Editing a minibinder against a Ppx/GppA phosphatase domain-containing protein

Our target is a Ppx/GppA phosphatase domain-containing protein from Burkholderiales.

Target sequence: MALQRPSTPKRRSLPAAARPDPRREMLRDGLRQTVDHLKQRRADLIDAGTIADYVALNWLEWHGGSLRLTIVGGNVCKQMAPAAPTS

Starting binder: SNSSKMSAEEIAKELIKALESYGLSKEKLRKVLEILAKAGLDEGADKAVDKLDLDEDFKAVLKSIISKIKKLSPKEIKAFERLIKKAKAKAA

Computed backbone of the complex, before any changes:
Amino acid sequence: MALQRPSTPKRRSLPAAARPDPRREMLRDGLRQTVDHLKQRRADLIDAGTIADYVALNWLEWHGGSLRLTIVGGNVCKQMAPAAPTS
Amino acid sequence: SNSSKMSAEEIAKELIKALESYGLSKEKLRKVLEILAKAGLDEGADKAVDKLDLDEDFKAVLKSIISKIKKLSPKEIKAFERLIKKAKAKAA
Repeated sequence: MALQRPSTPKRRSLPAAARPDPRREMLRDGLRQTVDHLKQRRADLIDAGTIADYVALNWLEWHGGSLRLTIVGGNVCKQMAPAAPTS
Repeated sequence: SNSSKMSAEEIAKELIKALESYGLSKEKLRKVLEILAKAGLDEGADKAVDKLDLDEDFKAVLKSIISKIKKLSPKEIKAFERLIKKAKAKAA
């Protein structure tokens, strides 16, 4: 039995997050190198501000004595895979 | 090119941002800030960081910041210390 709902609560919309952002693009472009540094136990080679930005984006996380790639960050790396050239 | 050197304000913001991202108890946060405030003047800061119960990658991050602090001019070392003491007072 379908009943019409009388009111939908108005909620503040989520922030519009889909816009291109030069900082976010730079962070995306640097993520694979950052992961390589982490695999080599060279977190000292990564700017602390860059690490904090990756954590704020949920692309990296502090876990179990180390900084590691999240599922979200892994998806970002996959989006960076080069498309087949079609020139 | 201009210097690739960070200012005292930029380093302080980087440290605070990293500490907020990592998430420490108030007691550990104050202890880390105390160690880092004096890092430009106290050569024992790296050893003090090693004694903390923190993740090894985060200790490496703190030591990288200490290296940047040690490269500041004497005037900027004092500015950094003031900024960190102010942040430590807010952590109470």

Every structure and outcome here is computed, so a prediction, rather than a measurement at the bench, decides how each edit fares.

We begin by changing Ala18 to Val in the binder's first helix, where the alanine only grazes the target's Ala48. The variant comes out ahead in the prediction and becomes the parent, the design we build on. Valine rests against both Ala48 and Ile51 of the target, although binder Asp57 loses touch with target Trp62. The extra methyl groups probably fill a nonpolar gap that alanine leaves open.

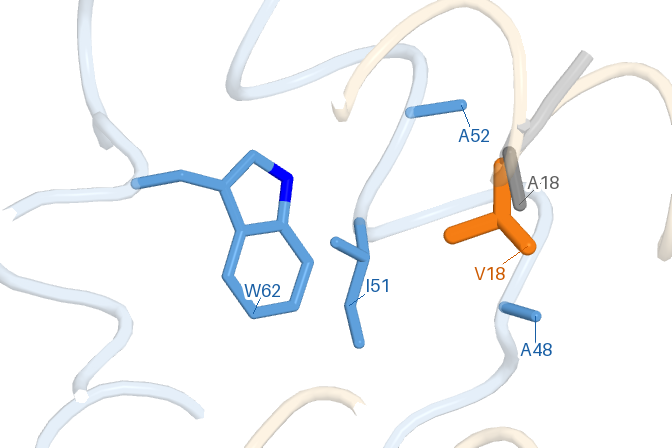
Ala18 to Val, with the old side chain in gray, the new one in orange, and target Ala48, Ile51, Ala52 and Trp62 in blue. These views use one predicted model apiece and draw its polar contacts as dashes; the discussion ignores those that don't recur across predictions.

Next we take Phe58 to Leu in the binder's fourth helix, replacing a ring that lies against the target's Trp62. This design ranks far lower than the parent. The prediction cannot place it on the target with confidence, so we have no new contacts to read. Leucine is still hydrophobic, which suggests that the tryptophan calls for the size or flat shape of a ring here.

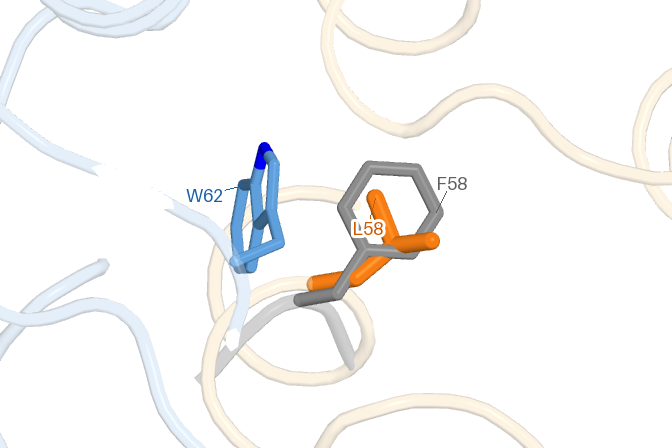
Phe58 to Leu beside target Trp62, with the variant laid onto the parent's pose.

Back on the parent, we change Phe58 to Ala, again at that contact with target Trp62. The result comes out far behind, with no dependable binding position. Alanine removes the whole ring, and together with the leucine result this points to the aromatic contact as an anchor of the modelled interface.

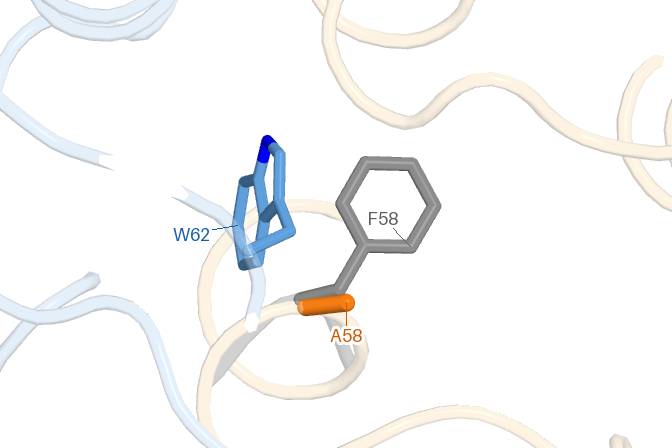
Phe58 to Ala, overlaid on the parent's pose next to target Trp62.

Further along the fourth helix, binder Ala60 sits against the target's Asp44, and the edit is Ala60 to Ser. It ranks much lower, and we keep the parent. The placement becomes uncertain even though only a hydroxyl is added. Perhaps this spot prefers a nonpolar surface, and serine's weaker tendency to form a helix may also matter.

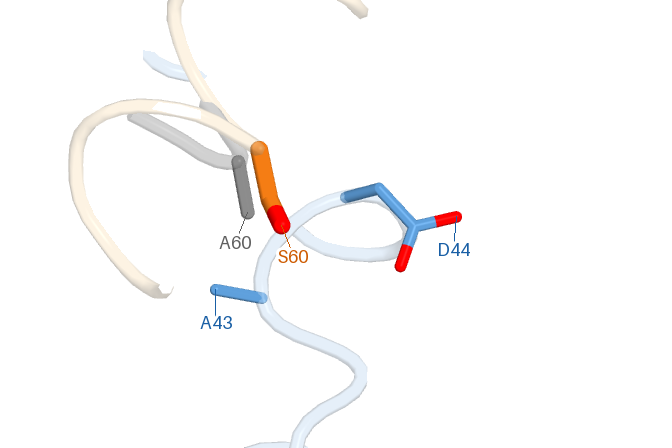
Ala60 to Ser, with target Ala43 and Asp44.

Now three binder edits arrive together: Asp57 to Ala, Ala60 to Ser and Val61 to Thr. Asp57 touches target Ala43 and hydrogen bonds to the backbone of target Leu67. Ala60 meets target Asp44, while Val61 nestles among the target's Ala43, Ala48 and Ile51. The combination falls far behind in the prediction and has no reliable pose. It removes a hydrogen-bonding group and puts hydroxyls on a nonpolar face, but the serine is already very costly alone, so we cannot tell what the other two edits add.

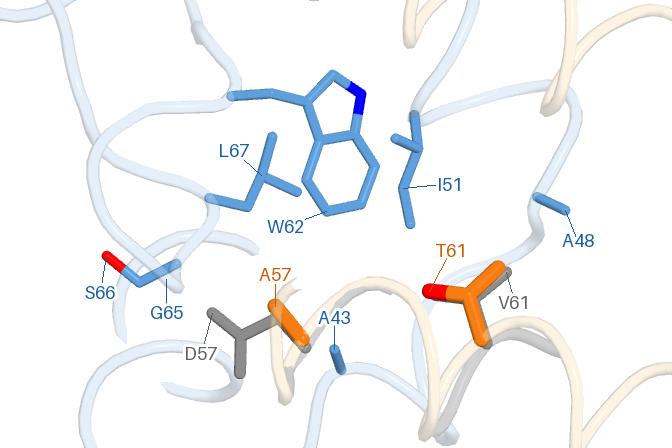
Asp57 to Ala and Val61 to Thr on the parent's pose, with target residues including Ala43, Ala48, Ile51 and Leu67.

The next step takes Ser64 to Glu. This serine, in the binder's fourth helix, contacts target Asp44 and hydrogen bonds to its backbone. The variant ranks far below the parent, and its position on the target is unresolved. Glutamate cannot donate a hydrogen bond as the hydroxyl can, and it brings a longer, negative side chain toward an aspartate. Either could account for the loss.

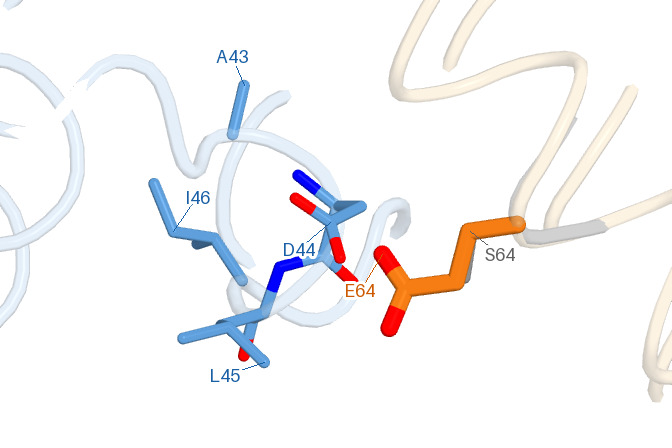
Ser64 to Glu, superimposed on the parent's pose near target Ala43, Asp44, Leu45 and Ile46.

We then change binder Val61 to Leu, at the patch formed by the target's Ala43, Ala48 and Ile51. The design comes out a long way behind, and no trustworthy complex emerges. Both side chains are hydrophobic, so shape is the likely issue: the longer leucine may not fit a space that suits valine.

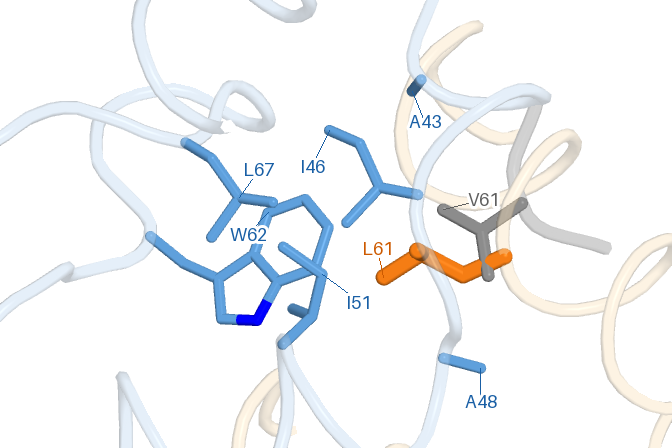
Val61 to Leu among target Ala43, Ile46, Ala48, Ile51, Trp62 and Leu67.

With the parent still carrying only the Val18 edit, we take Ala60 to Leu, replacing the binder's methyl group beside target Asp44. This ranks far higher and becomes the new parent. Leucine keeps the Asp44 contact and also reaches target Ala43. It probably buries more nonpolar surface while supporting the helix, a reading that also fits serine's poor showing here.

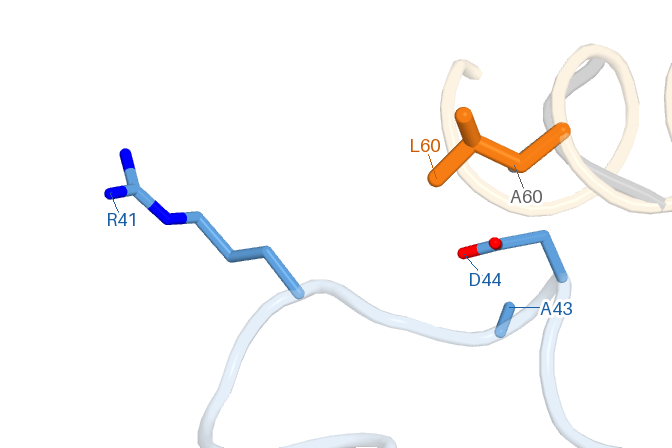
Ala60 to Leu, with target Arg41, Ala43 and Asp44.

On that parent we combine Leu24 to Ala, Leu36 to Met and Ile65 to Leu. Leu24, in a binder loop, and Leu36, in its second helix, have no consistent contact with the target; Ile65, in its fourth helix, touches target Ala48. The set comes out ahead, and all three edits carry forward. Leu65 still meets Ala48, and the other two remain without a steady partner on the target. Elsewhere, binder Asp57 now nestles against target Leu67, and binder Glu14 is no longer close to the like charge of target Asp47. A subtle resettling of the binder may be responsible, but no single edit can take the credit.

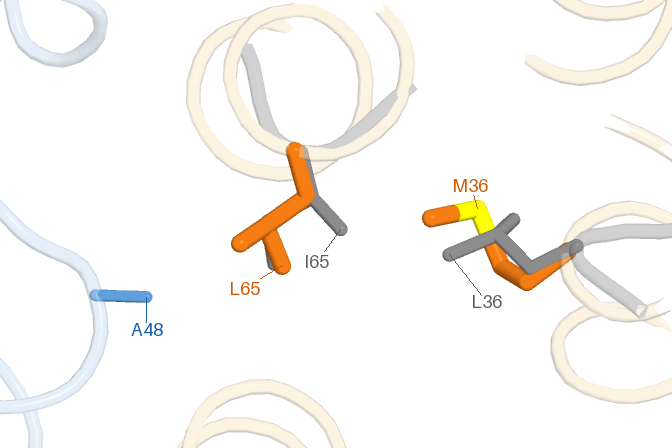
Ile65 to Leu and Leu36 to Met, with target Ala48.

Next comes Leu60 to Phe, where the binder's leucine covers target Ala43 and Asp44. The variant ranks lower, so leucine stays. The ring keeps those contacts and extends to target Arg41, yet the longer reach does not pay. Possibly a rigid, flat side chain follows this surface less well than leucine does.

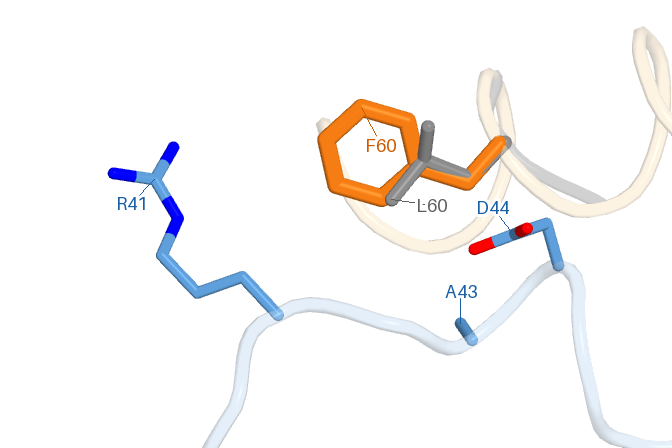
Leu60 to Phe beside target Arg41, Ala43 and Asp44.

Another step joins Ser21 to Phe, Asp57 to Tyr and Leu65 to Ile. Ser21, in the binder's first helix, touches target Ala52 and Val55 and hydrogen bonds to target Trp62. Binder Asp57 lies against target Ala43, Ser66 and Leu67, bonding to the Leu67 backbone, and binder Leu65 meets target Ala48. This design lands far behind the parent in the prediction, without a credible pose. Swapping two small hydrogen-bonding residues for bulky rings could crowd the interface, though this step cannot separate the three edits.

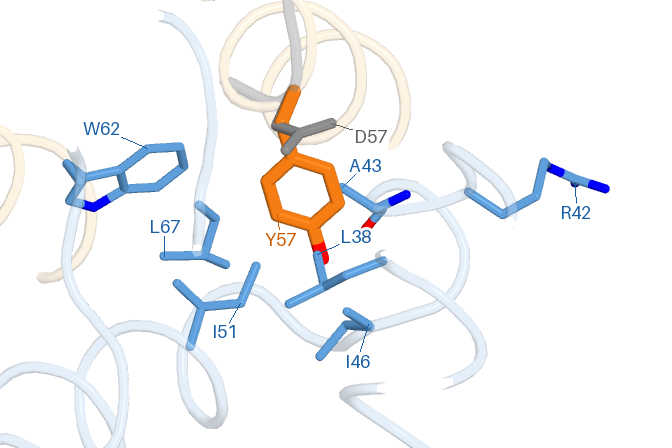
Asp57 to Tyr on the parent's pose, with target residues including Leu38, Ala43, Trp62 and Leu67.

In the binder's first helix, Tyr22 leans on target Trp62, and we change Tyr22 to Ser. The design ranks much lower and is set aside. Serine still touches the tryptophan, but it presumably covers far less of that broad ring than tyrosine does.

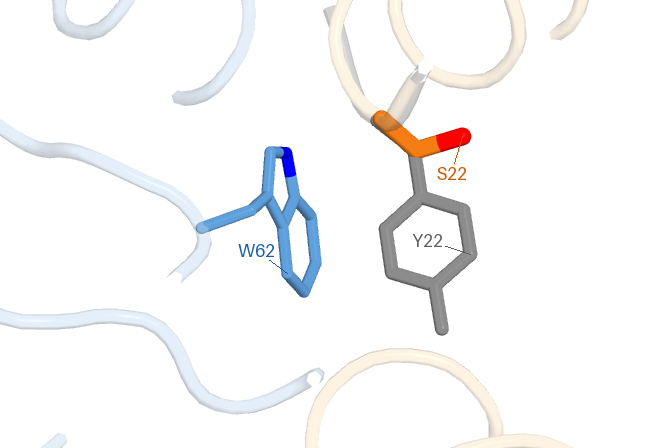
Tyr22 to Ser next to target Trp62.

At the same contact with target Trp62, we try Tyr22 to Leu. It comes out behind the parent, though less severely than serine. Leucine maintains the contact, and Asp55 in a binder loop now touches the tryptophan too. The order of the three residues suggests that hydrophobic bulk does part of the job and an aromatic ring does it better.

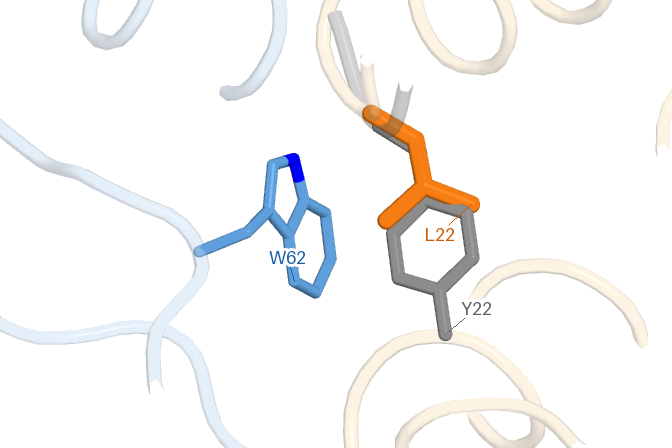
Tyr22 to Leu next to target Trp62.

Now we make Asp57 to Tyr alone, replacing the binder aspartate that touches target Ala43, Ser66 and Leu67 and bonds to the Leu67 backbone. The variant ranks far lower and cannot be placed with confidence. So this edit is enough for a large loss without its earlier companions. Tyrosine probably cannot reproduce the short carboxylate's hydrogen bond, and it may be too large for the site.

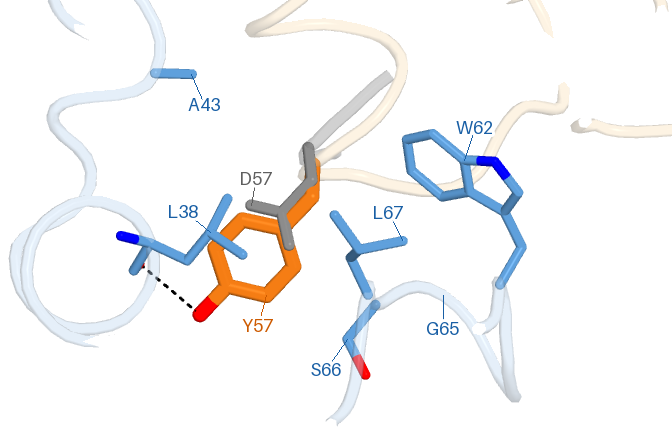
Asp57 to Tyr among target Leu38, Ala43, Trp62, Gly65, Ser66 and Leu67.

We next combine Lys17 to Glu, Asp57 to Gln and Val61 to Ile. Lys17, in the binder's first helix, touches target Ala52 and forms a salt bridge with target Asp53. Binder Asp57 holds the backbone of target Leu67, and binder Val61 meets target Ala43, Ala48 and Ile51. The prediction puts this variant far behind, with no settled arrangement on the target. Charge repulsion, an altered hydrogen bond and crowding are all plausible, but we cannot apportion the loss among them.

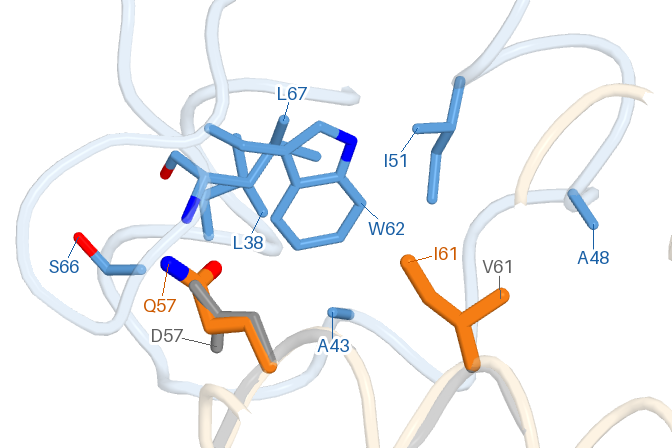
Asp57 to Gln and Val61 to Ile on the parent's pose, with target residues including Ala43, Ala48, Ile51 and Leu67.

Returning to the binder leucine that lies over target Ala43 and Asp44, we change Leu60 to Tyr. It ranks lower, and the parent stands. Like phenylalanine, tyrosine retains both contacts and adds target Arg41. The contacts alone do not explain the drop, but the two results suggest that this site prefers a branched aliphatic side chain to a ring.

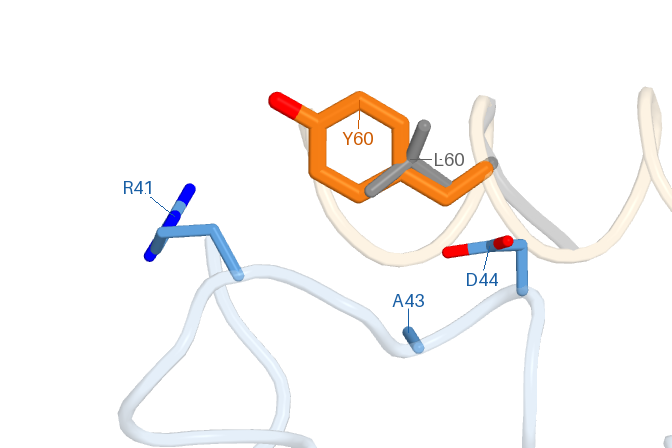
Leu60 to Tyr beside target Arg41, Ala43 and Asp44.

The best design overall therefore carries Ala18 to Val, Leu24 to Ala, Leu36 to Met, Ala60 to Leu and Ile65 to Leu. It ranks far higher than the starting binder, and its interface is predicted with confidence.

Final binder: SNSSKMSAEEIAKELIKVLESYGASKEKLRKVLEIMAKAGLDEGADKAVDKLDLDEDFKLVLKSLISKIKKLSPKEIKAFERLIKKAKAKAA

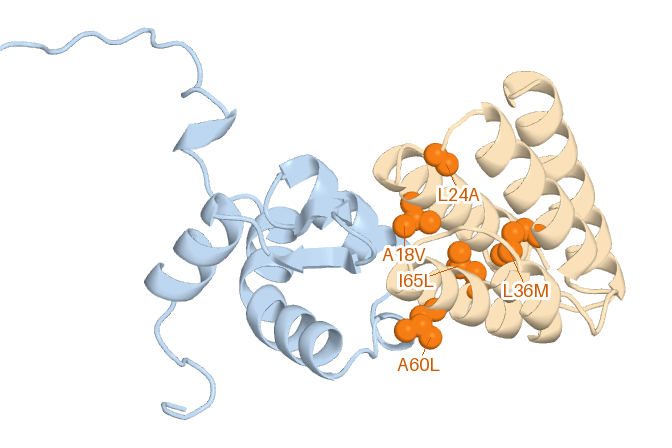
The whole final complex, with the target in pale blue, the binder in pale orange, and side chains that differ from the start as orange spheres.

So what does this target want from a binder? The predictions favor two helices that cover the target's Ala43, Ala48 and Ile51 with aliphatic side chains of well-matched size: valine at binder positions 18 and 61, and leucine at 60. Binder Leu65 joins them, though its support comes only from combined edits. Against target Trp62, the predictions favor the aromatic rings of binder Tyr22 and Phe58.

Around that core, they favor short polar residues that bond to the target's backbone, with binder Asp57 reaching Leu67 and binder Ser64 reaching Asp44. The modelled interface also has a hydrogen bond from binder Ser21 to target Trp62, and salt bridges from binder Lys17 and Lys68 to target Asp53 and Asp47, although no step tests these alone.

For stronger predicted binding, avoid stripping the rings from binder positions 22 and 58, placing serine or an aromatic ring at 60, lengthening 61 to leucine, putting tyrosine at 57, or bringing glutamate to 64 beside the target's Asp44.